# Shaping a nanobody against the flagellar protein FliT

The target was FliT from Salmonella typhi: MTSTVEFINRWQRIALLSQSLLELAQRGEWDLLLQQEVSYLQSIETVMEKQTPPGITRSIQDMVAGYIKQTLDNEQLLKGLLQQRLDELSSLIGQSTRQKSLNNAYGRLSGMLLVPDAPGAS

The starting binder was a nanobody (VHH): QLQLVESGGGLVQAGGSLRLSCTASGRSLTMGWFRQGPGKEREFVASIIVGAGITYYADSVKGRFTISRDNAKNTLYLQMNSLKSEDTAVYYCAKSSSLRPIGPGDPNSGGIVWGKGTRVTVSS

The site on FliT was largely helical. It included nonpolar residues such as W11, I44, M48, A65, I68 and L72, together with loop residues K50 to T52, L114, P116 and D117.

Below, target residues are labelled FliT, and all others belong to the binder, which is numbered sequentially rather than by an antibody scheme. Each mutant was made from, and compared with, the best design so far, called the parent. All structures and effects on binding came from computational prediction, and none was measured.

## CDR3 and the flanks of CDR2

The first mutant combined Y56->L, just past CDR2, with R100->M and N108->R in CDR3. The starting design could not be placed reliably on FliT, so the old contacts were unknown. Predicted target engagement was probably reduced. The mutant's placement was also uncertain, leaving no structural explanation.

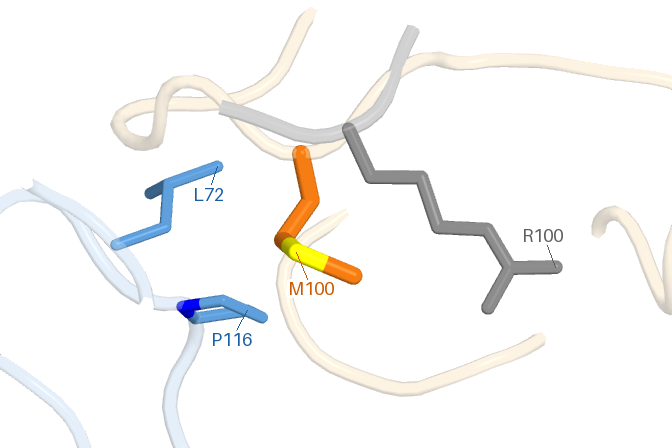
R100->M near FliT L72 and P116, with the old binder laid onto the new pose, the old side chain gray, the new one orange and target residues blue. Each close-up shows one of several predicted models, with close polar atoms joined by dashes; a bond that most other predictions lack is treated as absent in the text.

R100->L was then tried alone, again with no known contacts to start from. Predicted affinity stayed about level, and the swap was not kept. L100 lay against FliT E75 and K79, perhaps using the nonpolar stems of those charged side chains.

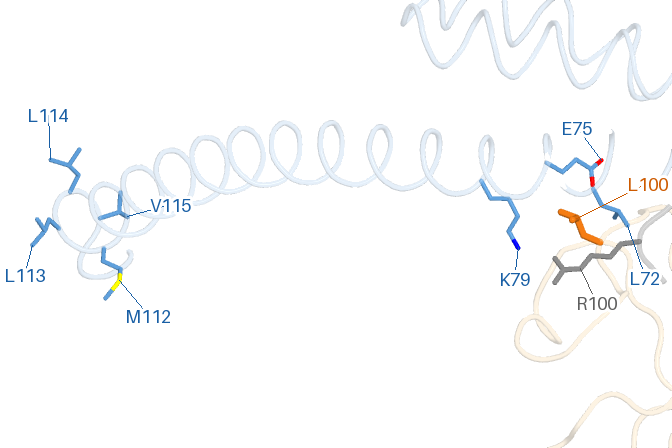
R100->L beside FliT L72, E75, K79 and M112 to V115.

The next mutant added V50->I in CDR2 and S97->N and S109->D in CDR3 to the still unplaced starting design. It was predicted to bind more tightly and became the parent. The binder now had a defined position, with I50 grazing FliT T52, N97 grazing FliT M48, and D109 making no lasting contact. Such light contacts did not explain the gain, and no single swap could be credited.

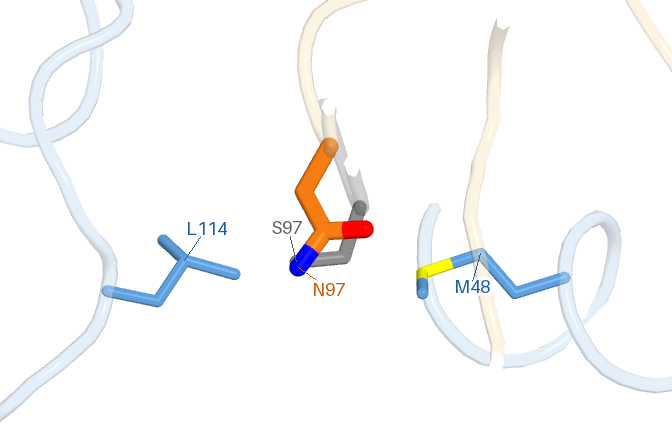
S97->N near FliT M48 and L114.

N97->S and D109->S reversed two of those swaps, accompanied by N108->D. Of the old residues, only N97 had reached the target, at FliT M48. The combination appeared detrimental to predicted binding. The binder shifted, bringing S97 against FliT M48, S109 against FliT G107 and R108, and framework residues F34 and F44 against FliT L114, with F34 also meeting FliT M112. New contacts in a different orientation evidently need not make a better interface.

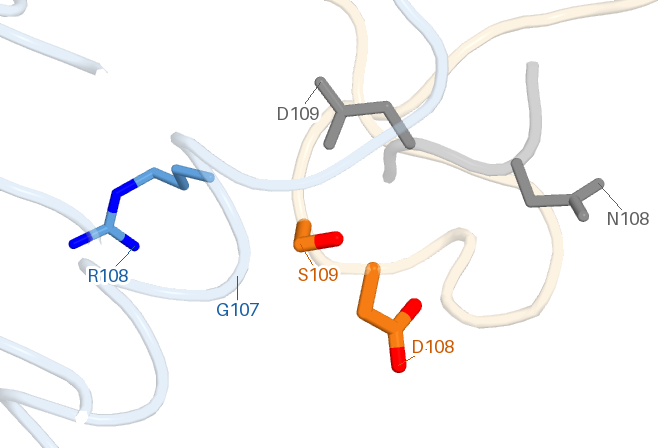
D109->S and N108->D near FliT G107 and R108, with the old binder laid onto the new pose.

I50->V, N97->D and G110->V replaced residues that grazed FliT T52, grazed FliT M48 and had no regular partner, respectively. Computationally, this mutant bound comparably to the parent, which was retained. In a shifted pose, V50 still brushed FliT T52, D97 lost contact, and R100 approached the similarly charged FliT K79. These changes may have been minor or may have offset one another.

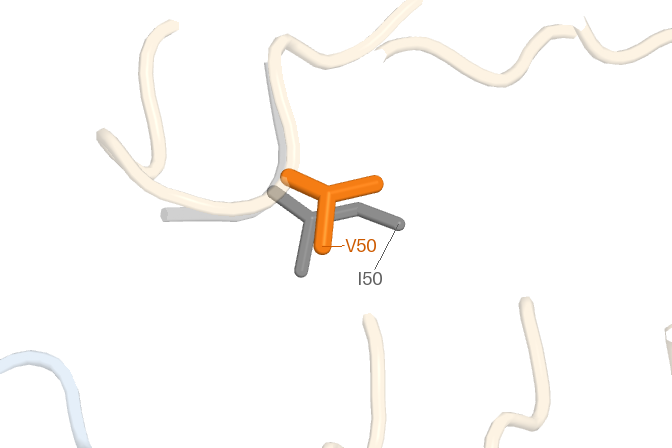
I50->V, with no target residue close enough to be drawn.

## The loops facing the FliT helices

L29->W, G51->T and L99->I altered all three CDRs. L29 had rested on FliT I44 and M48, the G51 backbone had hydrogen-bonded to FliT T52, and L99 had rested on FliT W11. Predicted engagement was greatly reduced, and no reliable pose remained. Tryptophan adds bulk, while threonine and isoleucine branch next to the backbone, so any of the three could have spoiled a close fit.

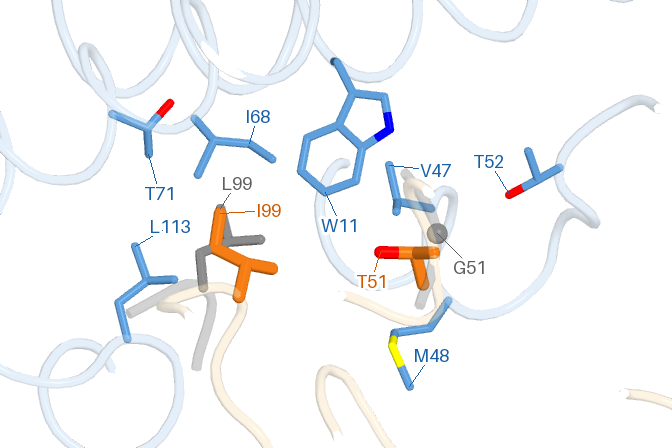
G51->T and L99->I among FliT W11, V47, M48, T52 and I68.

S28->M, I49->M and P101->I followed. I49 had packed against FliT I68, while S28 and P101 had skimmed FliT M48 and L72, respectively. Predicted affinity fell steeply, and the binder could no longer be placed with confidence. Altered packing at position 49 or loss of proline's hold on CDR3 might have contributed, but the swaps were not separated.

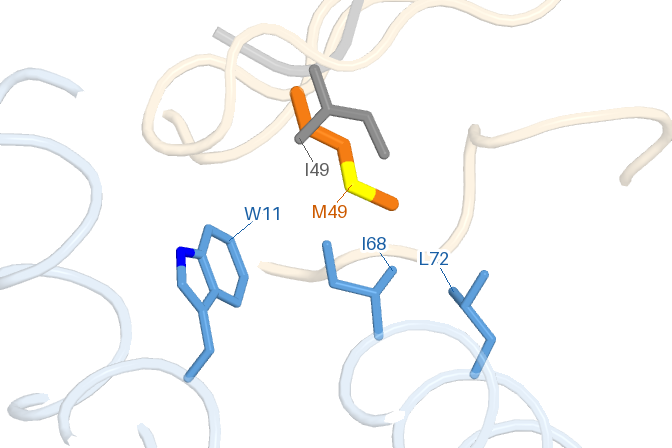
I49->M near FliT W11, I68 and L72.

G51->S, G110->V and G111->A gave side chains to three glycines, of which only G51 had a steady contact, its backbone bond to FliT T52. The mutant was predicted to bind more loosely. S51 kept that bond and added one to the backbone of FliT V47, but the binder moved, with I49 now meeting FliT W11 and L99 meeting FliT I68 and T71. Even serine may have been awkward at position 51, although stiffening of CDR3 was another possible cause.

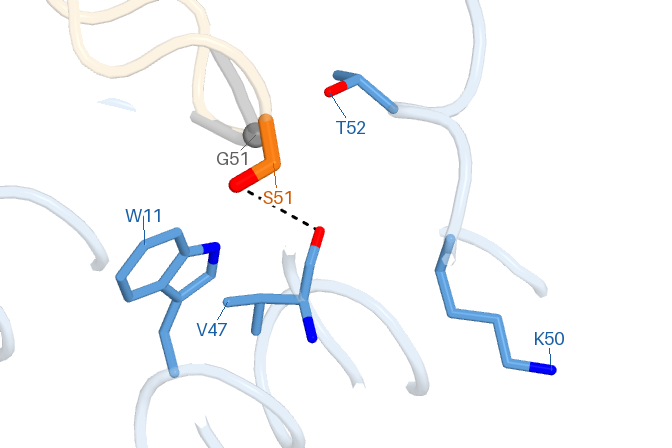
G51->S beside FliT W11, V47, K50 and T52.

## The CDR3 margin and the CDR2 tip

S96->R, P107->V and G111->D changed CDR3 residues that had no consistent contact with FliT. Together they appeared beneficial to predicted binding, and all three passed into the new parent. The pose shifted, yet of the three only D111 reached the target, lightly touching FliT L114. An indirect effect on loop shape was plausible, since direct contacts offered little explanation.

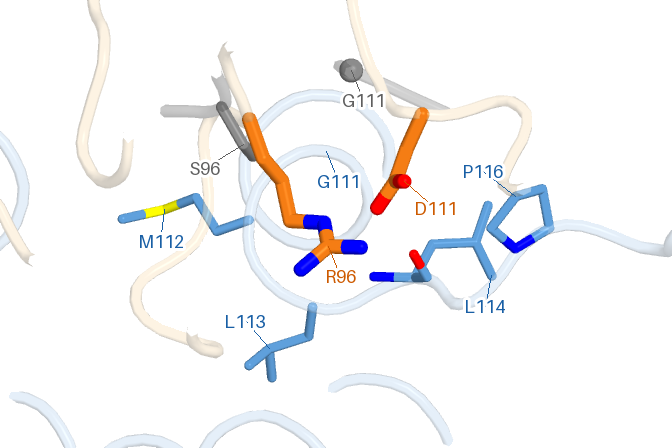
G111->D and S96->R near FliT G111 to L114 and P116.

Next came G51->W, I54->F and G110->Q. In the new parent, the G51 backbone hydrogen-bonded to FliT W11 and T52, I54 sat against FliT A65, and G110 had no regular partner. Computationally, the mutant bound far less favorably, and it had no dependable pose. The two aromatic side chains may have overfilled the space between CDR2 and the helices.

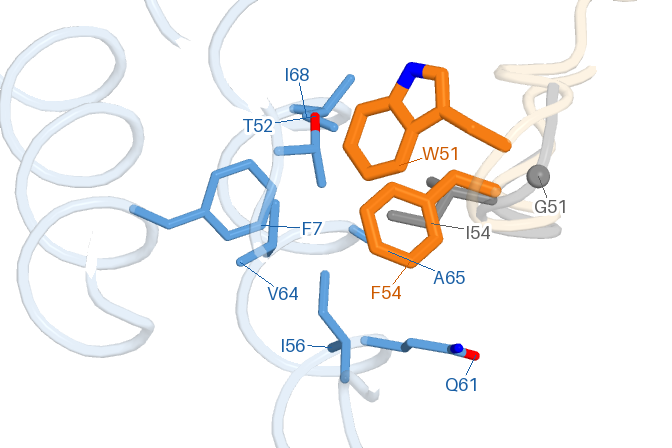
I54->F and G51->W near FliT F7, T52, V64, A65 and I68, with the old binder laid onto the new pose.

A52->I enlarged a single residue that had nestled against FliT W11. Predicted engagement was sharply reduced, and the binder lost its defined position. Alanine's methyl group probably fitted beside the indole ring where a larger, branched group could not.

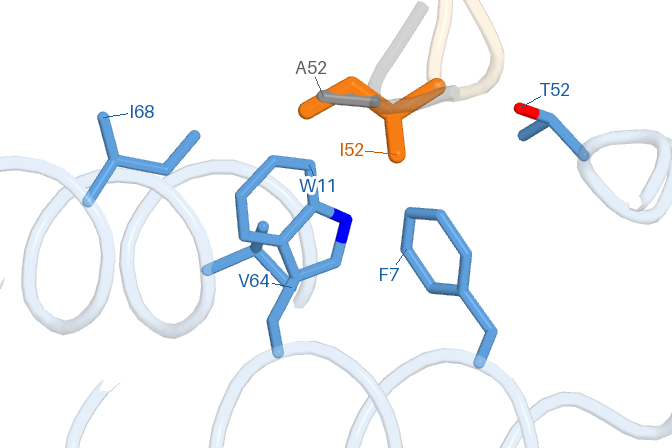
A52->I among FliT F7, W11, T52, V64 and I68.

D111->P replaced the aspartate that brushed FliT L114. Predicted affinity was essentially flat, so D111 stayed. P111, R96 and S98 all packed against FliT L114, and I54 reached FliT Q61. The extra packing brought no evident benefit, but the result suggested that position 111 did not require a negative charge.

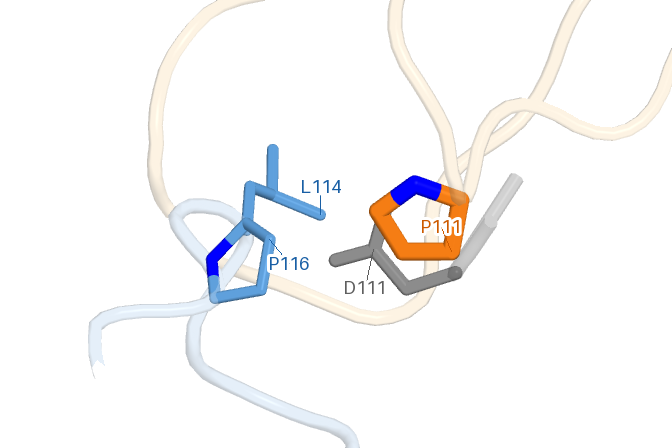
D111->P beside FliT L114 and P116.

A52->V made a smaller addition than isoleucine to the alanine facing FliT W11. The mutant was predicted to bind far more loosely and could not be positioned reliably. Even two extra carbons seemed too many, although valine and isoleucine share a branch near the backbone, so size and shape could not be distinguished.

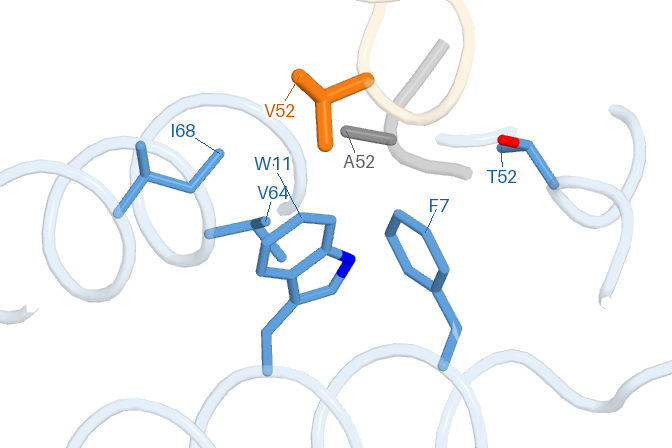
A52->V among FliT F7, W11, T52, V64 and I68.

G51->W was then made alone, at the glycine whose backbone bonded to FliT W11 and T52. It appeared severely detrimental to predicted binding and left no trustworthy pose. This swap was thus sufficient for a large loss without I54->F or G110->Q. The turn probably needed glycine's small size or unusual backbone freedom, a reading that also fitted the mutants containing S51 and T51.

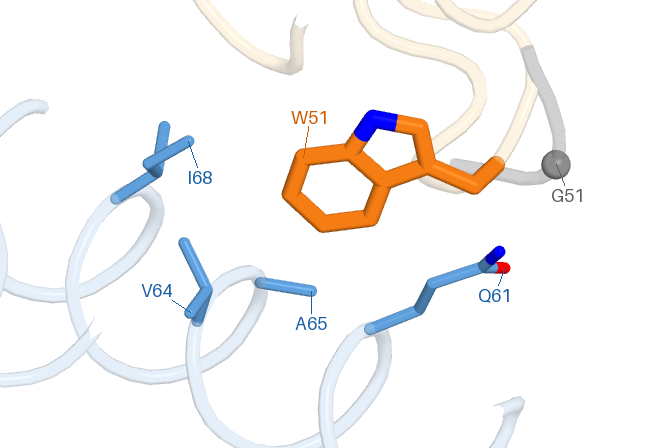
G51->W near FliT Q61, V64, A65 and I68.

## Around FliT M48 and the end of CDR3

S28->A removed a hydroxyl from a CDR1 residue that skimmed FliT M48. Computationally, the mutant bound favorably compared with the parent and replaced it. A28 touched FliT M48 just as lightly, so the contacts did not account for the gain. Alanine may have better suited the nonpolar surroundings or the local loop shape.

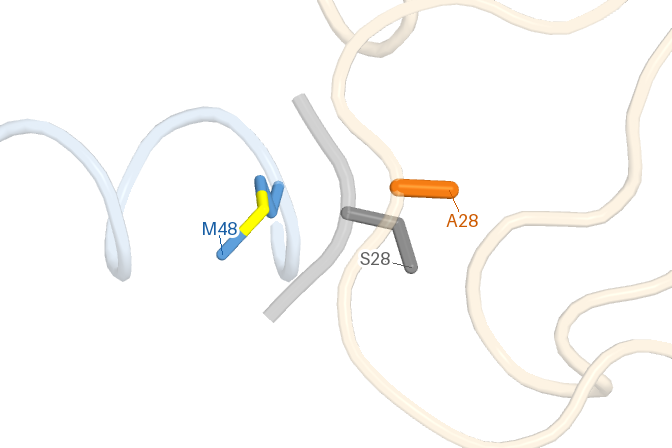
S28->A beside FliT M48.

I50->P, N97->D and G110->V were then combined. I50 had grazed FliT W11 and M48, N97 had grazed FliT L114, and G110 had made no lasting contact. Predicted engagement was greatly reduced. In the shifted complex, P50 brushed FliT M48 and T52, while D97 and V110 had no steady partners. R27 left FliT M48, I49 left FliT I68, and G51 lost its bond to FliT W11. Proline, which restricts the backbone and lacks an amide hydrogen, may have distorted CDR2. The other two swaps had been tolerated alongside I50->V, but in an earlier parent, so proline's role remained an inference.

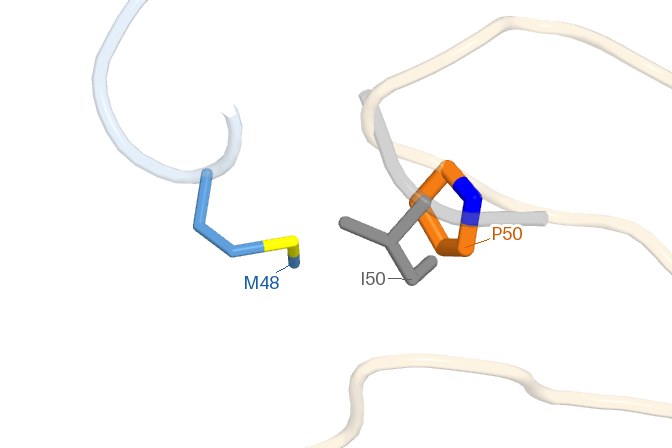
I50->P near FliT M48.

I102->L, G110->P and I112->V changed CDR3 residues with no persistent target contacts. Predicted affinity was about unchanged, and the parent was kept. The new side chains also stayed off the target. Elsewhere, I54 gained packing against FliT Q61 and V64, and N97 bonded to the backbone of FliT G111. Meanwhile, G51 and N71 lost their hydrogen bonds to FliT W11 and K50, respectively, and L99 parted from FliT L72. The gains and losses may have roughly cancelled.

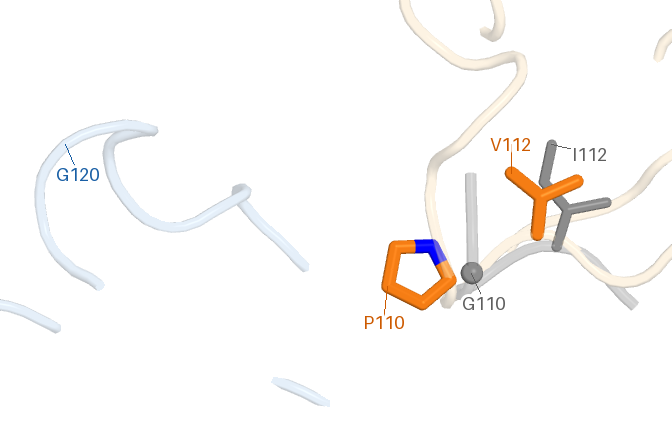
G110->P and I112->V near FliT G120.

## The assembled interface

The best design overall was the one produced by S28->A, which also carried V50->I, S96->R, S97->N, P107->V, S109->D and G111->D. Its predicted binding was far better than that of the start, although its modelled interface was only moderately certain.

Its sequence was: QLQLVESGGGLVQAGGSLRLSCTASGRALTMGWFRQGPGKEREFVASIIIGAGITYYADSVKGRFTISRDNAKNTLYLQMNSLKSEDTAVYYCAKRNSLRPIGPGDVNDGDIVWGKGTRVTVSS

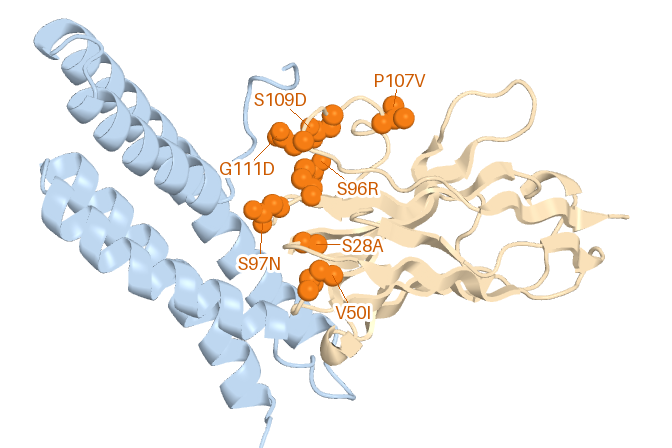
The final complex, with FliT pale blue, the binder pale orange and side chains that differ from the start as orange spheres.

The predictions favored a binder that laid aliphatic side chains across nonpolar parts of FliT. L29 covered FliT I44, M48 and L114, I49 met FliT I68, I54 met FliT A65, and L99 spanned FliT W11, L72 and L114. The long side chains of R27 and R100 added packing against FliT M48 and P116, while the polar N71 and S98 hydrogen-bonded to the backbone at FliT K50 and L114, respectively. Most of these roles rested on the modelled structure rather than on isolated swaps.

The clearest predicted preferences were for small residues: glycine at 51, with its backbone bonded to FliT W11 and T52, alanine at 52 against FliT W11, and alanine over serine at 28. The far end of CDR3 was more permissive, and although D111 lay near the like charge of FliT D117, proline there had offered no advantage. Above all, the predictions favored keeping the CDR2 tip compact, avoiding bulk at 51, branched side chains at 52 and probably proline at 50.